# Sequence changes in a minibinder against HypA

The target was the hydrogenase maturation factor HypA from the PVC group.

Target sequence: MHELGIAETILQRVEAIRVENGAVGIAAVQLQIGDLSGVDVFSLELAFGVATENTRFADTRWEFERIAASVACRACGATTTPDGPFPICMACDSTDVEIVAGRELMIDTVEVASTAD

Starting binder sequence: QRRRLRVLYNANGGDPSSNPYAFDNLSNARQLEDWSKYFDRYLASGDPKYLRRYEAGRDAVMKKIAAQ

The two are predicted to dock like this:
């Protein structure tokens, strides 16, 4: 499952952020996942469960913001949002489209936990 | 004490505008599998728009295969 590899890559970056900030832990991570990102949010959630078990991230909250896709049609000129993970124009059903939004696979925010003030 | 840091970092590394898993970077076989989900919607609903969309997606993949 490629979502497990993606989760492991995300964990490596989040750990680097924790270290760079002198934090003792990571309370939450917010991700932005586009509808045309090729990543299934449900599968990614399962992957984090597996990848974080028995690690410092076991109690980290993983939050997912879905980013709507937007495609610009080269055939009819419309910009529309597909009704699924398909790069297709909702106005004319052409597949000759440019993906304007929806490819996102991003770490948006990380909530670090530090020692008591 | 908790602090929220704005990171905005590409989760797969590399160029933020690039995602190797995005639909247009998937293999032809994977793209065809995804397009077949419109055929499933057609079978469930009987709505001919879903068959039309499946055929458009299938044809786009087959055109790429023929050009390779």
């Amino acid at each position: 499952m490629h979502e497990l590899g993606i989760a492991e890559t995300i964990l490596q970056r989040v750990e680097a952020i924790r270290v760079e900030n002198g934090a003792v832990g990571i309370a939450a991570v917010q991700l932005q996942i586009g509808d045309l990102s090729g990543v299934d949010v449900f599968s990614l959630e399962l992957a984090f469960g597996v990848a974080t078990e028995n690690t410092r991230f076991a109690d980290t909250r993983w939050e997912f913001e879905r980013i709507a896709a937007s495609v610009a049609c080269r055939a009819c000129g419309a910009t529309t949002t597909p009704d699924g993970p398909f790069p297709i124009c909702m106005a004319c059903d052409s597949t000759d489209v440019e993906i304007v939004a929806g490819r996102e696979l991003m770490i948006d925010t990380v909530e670090v936990a530090s020692t008591a003030d | 004490q908790r602090r929220r840091l704005r990171v905005l970092y590409n989760a797969n590394g590399g160029d933020p505008s690039s995602n190797p898993y995005a639909f247009d970077n998937l293999s032809n076989a994977r793209q065809l599998e995804d397009w077949s989900k419109y055929f499933d919607r057609y079978l469930a609903s009987g709505d001919p728009k879903y068959l039309r969309r499946y055929e458009a997606g299938r044809d786009a993949v087959m055109k790429k295969i023929a050009a390779q």

None of these binders was made or assayed; all structures and effects on binding are predictions.

## R30E

The first variant carried R30E, and computed binding stayed about level. Binder R30, in the first helix, only grazed target H2, and E30 had no lasting contact, so charge probably mattered little here. The starting sequence remained the working design.

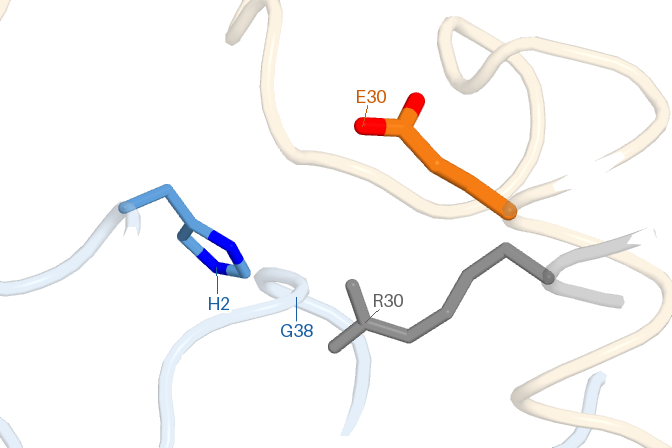
R30E near target H2 and G38, with the old side chain gray, the new one orange and target residues blue. Here and below, any dashes link polar atoms that lie close in one sampled model; the text goes by what most predictions agree on, which may be fewer bonds.

## N19T and R41N

With N19T and R41N, the binder was less likely to bind, by the model, and both changes were dropped. Binder loop residue N19 had hydrogen-bonded to the backbone of target S37 and R103, while R41 in the first helix had formed a salt bridge with target D83. The variant could not be placed reliably, so its contacts were unknown.

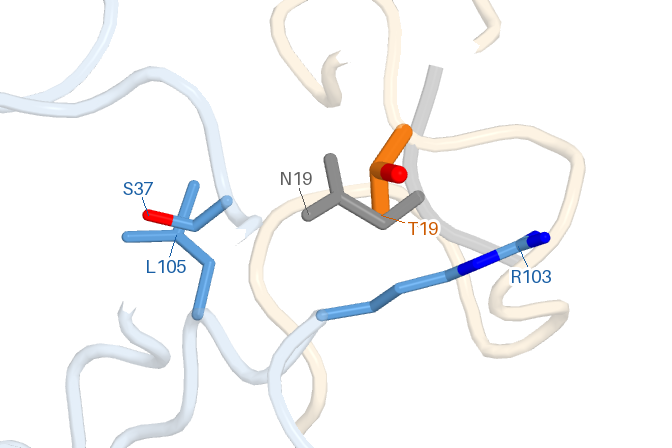
N19T with target S37, R103 and L105.

## Y9I and D24E

Y9I and D24E together raised computed binding, and this variant became the working design. Binder I9 kept the tyrosine's backbone hydrogen bond and packing with target I107 but lost its contact with target R13. Binder E24 retained the salt bridge to target R103 and lay against that residue instead of I99. The longer acid may have fitted the arginine better, although neither loop change was tried alone.

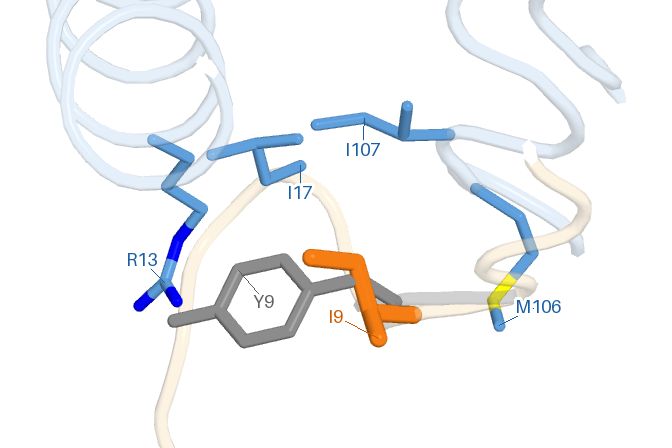
Y9I with target R13, I17, M106 and I107.

## K37V and R41L

Computed binding went down with K37V and R41L, and neither was kept. Binder V37 still rested against target F86, as the lysine had. Binder L41, however, lost the arginine's salt bridge, hydrogen bond and packing with target D83. Leucine cannot pair with an acid, which made this the likelier cause.

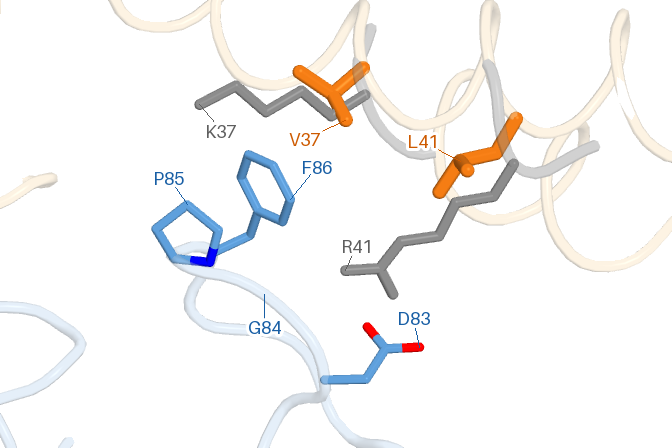
R41L and K37V with target D83, G84, P85 and F86.

## N19V and Y38F

The variant combining N19V and Y38F was far less likely to bind, by the model, and was discarded. It had no trustworthy placement on the target. The changes removed the amide of binder N19, near target S37 and R103, and the hydroxyl of binder Y38, near target D83, so lost hydrogen bonding at both sites was a plausible cause.

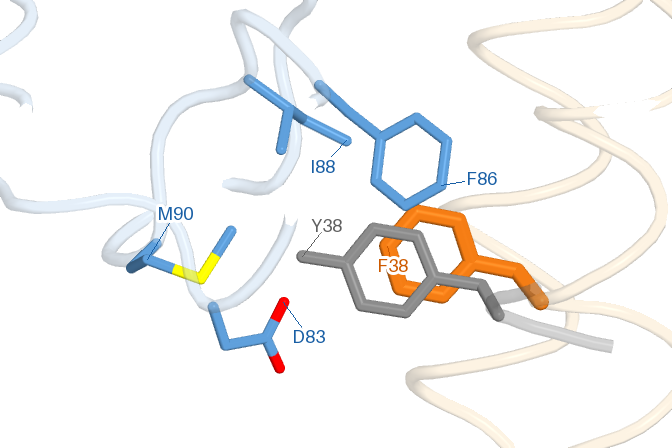
Y38F with target D83, F86, I88 and M90.

## A22S

A22S left computed binding essentially unchanged and was not adopted. Like alanine, serine in this binder loop made a backbone hydrogen bond with target S37 and sat against target R103. Its hydroxyl appeared to add nothing.

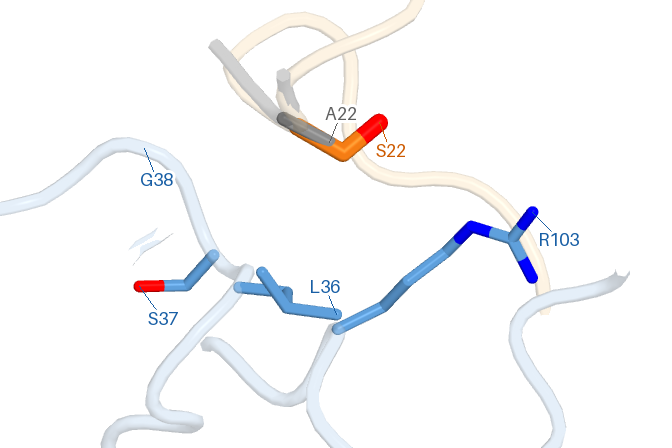
A22S with target L36, S37, G38 and R103.

## N19R and R41K

N19R with R41K lowered computed binding, so the working design stood. Binder R19 kept the hydrogen bond to target R103 but not to S37, and binder A22 lost its contacts with both. Binder K41 preserved the salt bridge to target D83 without the arginine's packing or its bond to the backbone. Either a disturbed loop or the reduced hold on D83 could have been responsible.

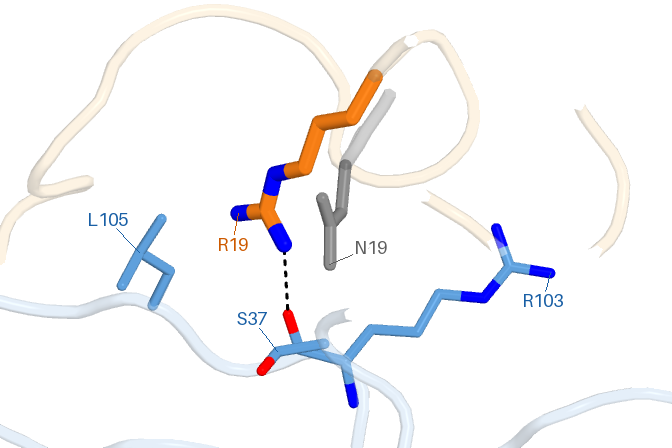
N19R with target S37, R103 and L105, the old binder overlaid on the new pose.

## R3M and Y38F

The model rated the variant with R3M and Y38F less likely to bind, and it was set aside. In the binder's strand, M3 reproduced the arginine's contacts with target V112. Binder F38 stayed against target F86 and I88 but lost its hydrogen bond and packing with target D83, which pointed to the missing hydroxyl.

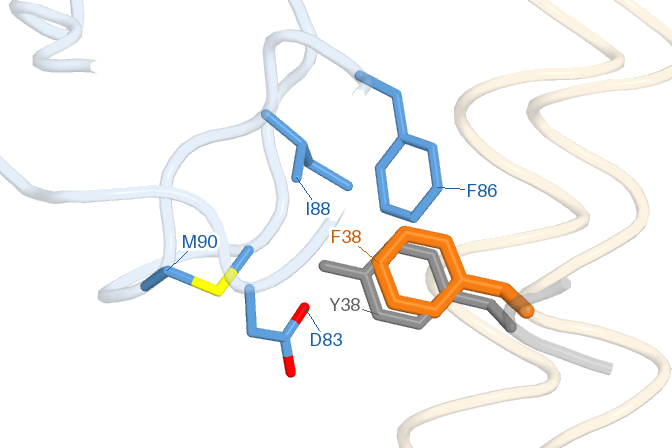
Y38F beside target D83, F86, I88 and M90.

## R6Q and Y38M

After R6Q and Y38M, computed binding fell, and the pair was rejected. Binder Q6 replaced the strand's salt bridge to target D108 with a hydrogen bond. Binder M38 reached target F86 but no longer D83 or I88. Losing the charge, the tyrosine ring or both may have mattered.

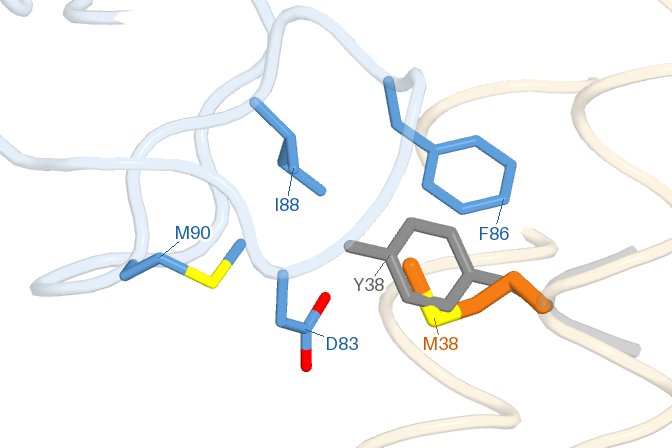
Y38M with target D83, F86, I88 and M90.

## R6Y and Y38V

R6Y and Y38V made binding less likely, by the model, and were not retained. Binder Y6 still touched target T109 but could not form the salt bridge to D108, and the short binder V38 met only target F86. Binder R2, V7 and A22 also lost some packing, so the cost may have been spread over several sites.

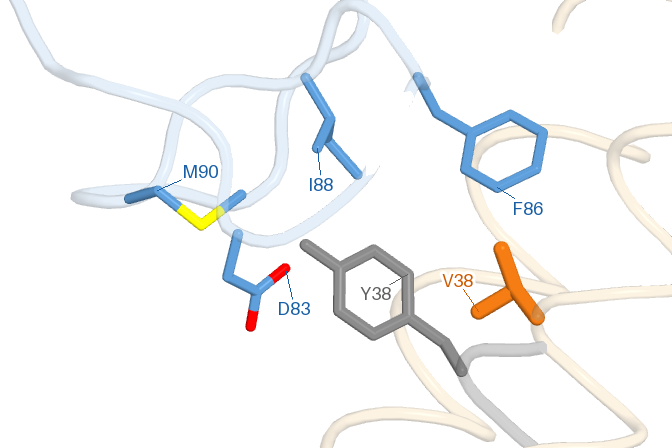
Y38V with target D83, F86, I88 and M90.

## L8Q and Y21A

A variant with L8Q and Y21A was about as likely to bind, by the model, and did not replace the working design. Binder Q8 kept its backbone bonds to target I107 and D108 but left M106. Binder A21 touched target L36, whereas the tyrosine had touched I6 and L105. New contacts from binder N10 and P16 to target M106 may have offset the losses, which included the bond from binder N19 to target S37.

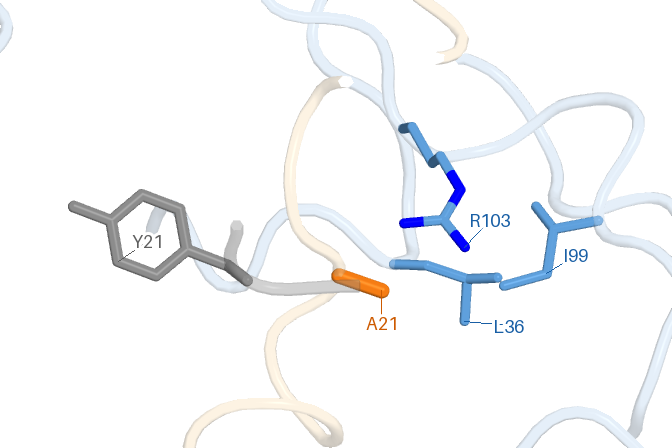
Y21A with target L36, I99 and R103, the old binder overlaid on the new pose.

## A11H and R53K

Introducing A11H and R53K brought computed binding down, and neither was carried forward. Binder A11 had nestled against target I10, L105 and M106, while R53 in the second helix had formed salt bridges with target D83 and D93. The binder shifted, and neither new residue held a stable contact. Histidine may have been too bulky, or lysine unable to span both acids.

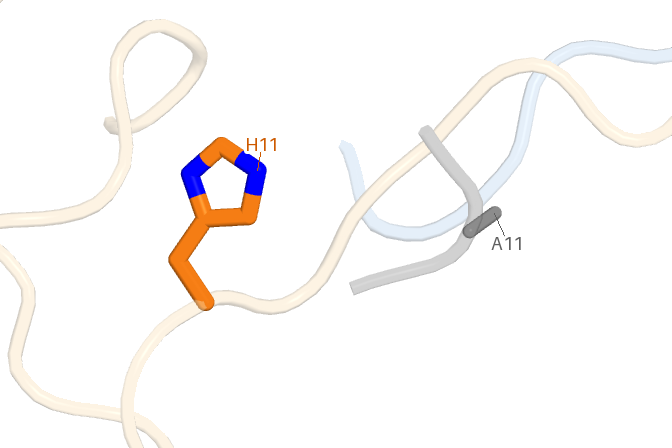
A11H, the old binder overlaid on the new pose, with no target residue near enough to draw.

## E24Q and Y50E

With E24Q and Y50E, computed binding dropped steeply, and the variant was abandoned. No reliable pose emerged to explain this. E24Q removed the binder charge that had paired with target R103, and Y50E put an acid at a second-helix position that had skimmed target D83, so lost attraction and added repulsion were both possible.

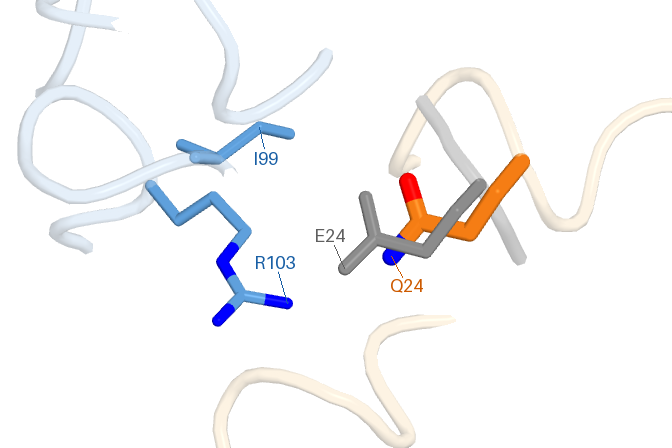
E24Q with target I99 and R103.

## L8Y and N12E

L8Y and N12E made little difference to computed binding and were left out. Binder Y8 preserved the leucine's backbone bonds and its contact with target M106, and also leaned on target D108. Binder E12 gained a backbone hydrogen bond to target R13, where the asparagine had only brushed T9 and L105. Binder position 8 thus seemed to work mainly through its backbone.

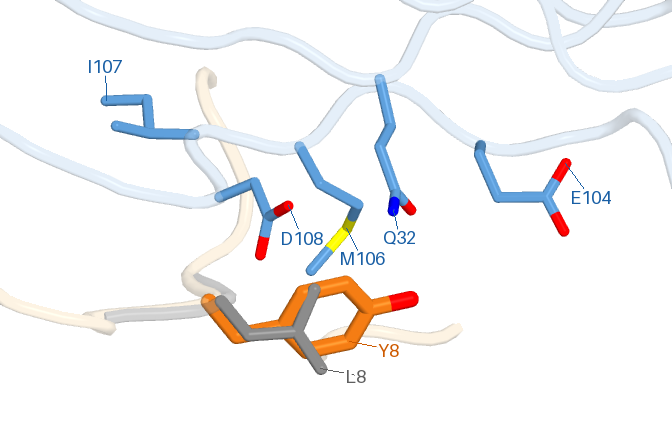
L8Y with target Q32, E104, M106, I107 and D108.

## N28P

N28P made the binder more likely to bind, by the model, and entered the working design. Neither residue at this first-helix position stayed in contact with the target, although binder R2 gained a salt bridge to target E111. Local contacts did not explain the gain; proline may have stiffened the binder's backbone.

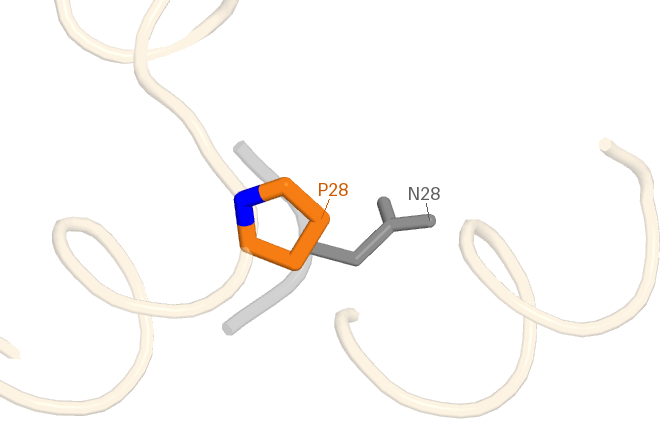
N28P, with no target residue near enough to draw.

## R2M and I9Y

Computed binding declined with R2M and the reversion I9Y, leaving the working design as it was. Binder M2 lay against target A27 and A113, removing a positive charge near target R61 but also the salt bridge to E111. Binder Y9 regained its contact with target R13. The result fitted a preference for isoleucine there, but the lost salt bridge could also have explained it.

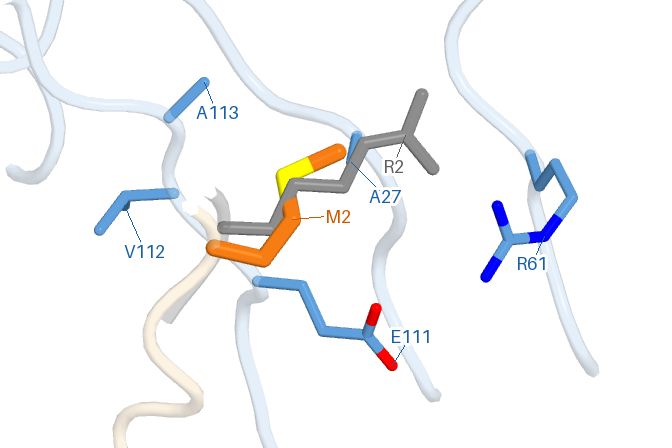
R2M with target A27, R61, E111, V112 and A113.

## A11S and D34L

With A11S and D34L, computed binding went up, and both joined the working design. Binder S11 kept alanine's contacts with target I10 and L105, lost M106, and added a hydrogen bond to the L105 backbone. Binder L34, like the aspartate, hardly reached target P85 and F86. The new bond offered a plausible reason, though no variant isolated it. The gain came even as binder R2 and R4 lost salt bridges to target E111.

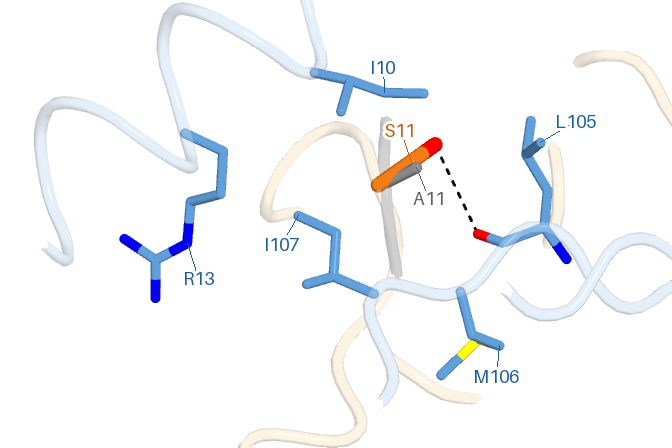
A11S with target I10, R13, L105, M106 and I107.

## Y9I, A11S, D24E, N28P and D34L combined

The best design overall carried these five changes. By the model, it was far more likely to bind than the starting binder, and its interface was predicted with moderate confidence.

Final binder sequence: QRRRLRVLINSNGGDPSSNPYAFENLSPARQLELWSKYFDRYLASGDPKYLRRYEAGRDAVMKKIAAQ

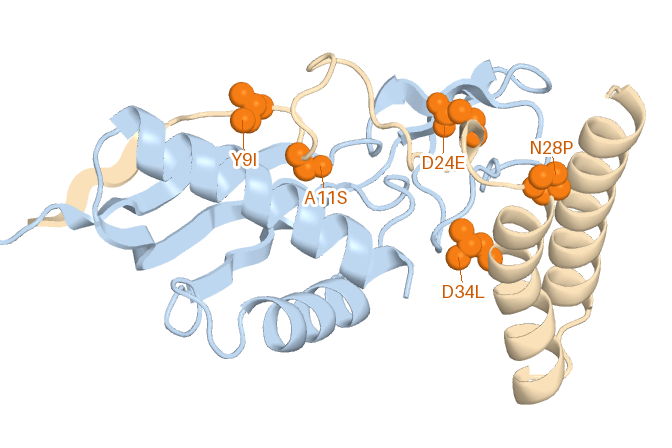
The final complex, with the target pale blue, the binder pale orange and side chains that differ from the start as orange spheres.

The predictions favored a binder whose opening strand and following loop paired, backbone to backbone, with the target between L105 and S114. Binder L5, V7 and I9 supplied hydrophobic packing, R6 a positive partner for target D108, and S11 a small hydrogen-bonding side chain. Further along the binder's loop, the favored residues were asparagine at 19, bonding to the target backbone, and glutamate at 24, facing target R103.

On the binder's helices, the favored arrangement set aromatic W35 and Y38 against target F86 and I88, and surrounded target D83 with the Y38 hydroxyl and the arginines R41 and R53. Binder positions 8, 12, 21, 22 and 30 tolerated the changes tried. The predictions argued against replacing binder R2, R6, N19, Y38, R41 or R53, neutralizing E24, or placing bulk at 11 or an acid at 50, although each of these cautions rested on paired changes.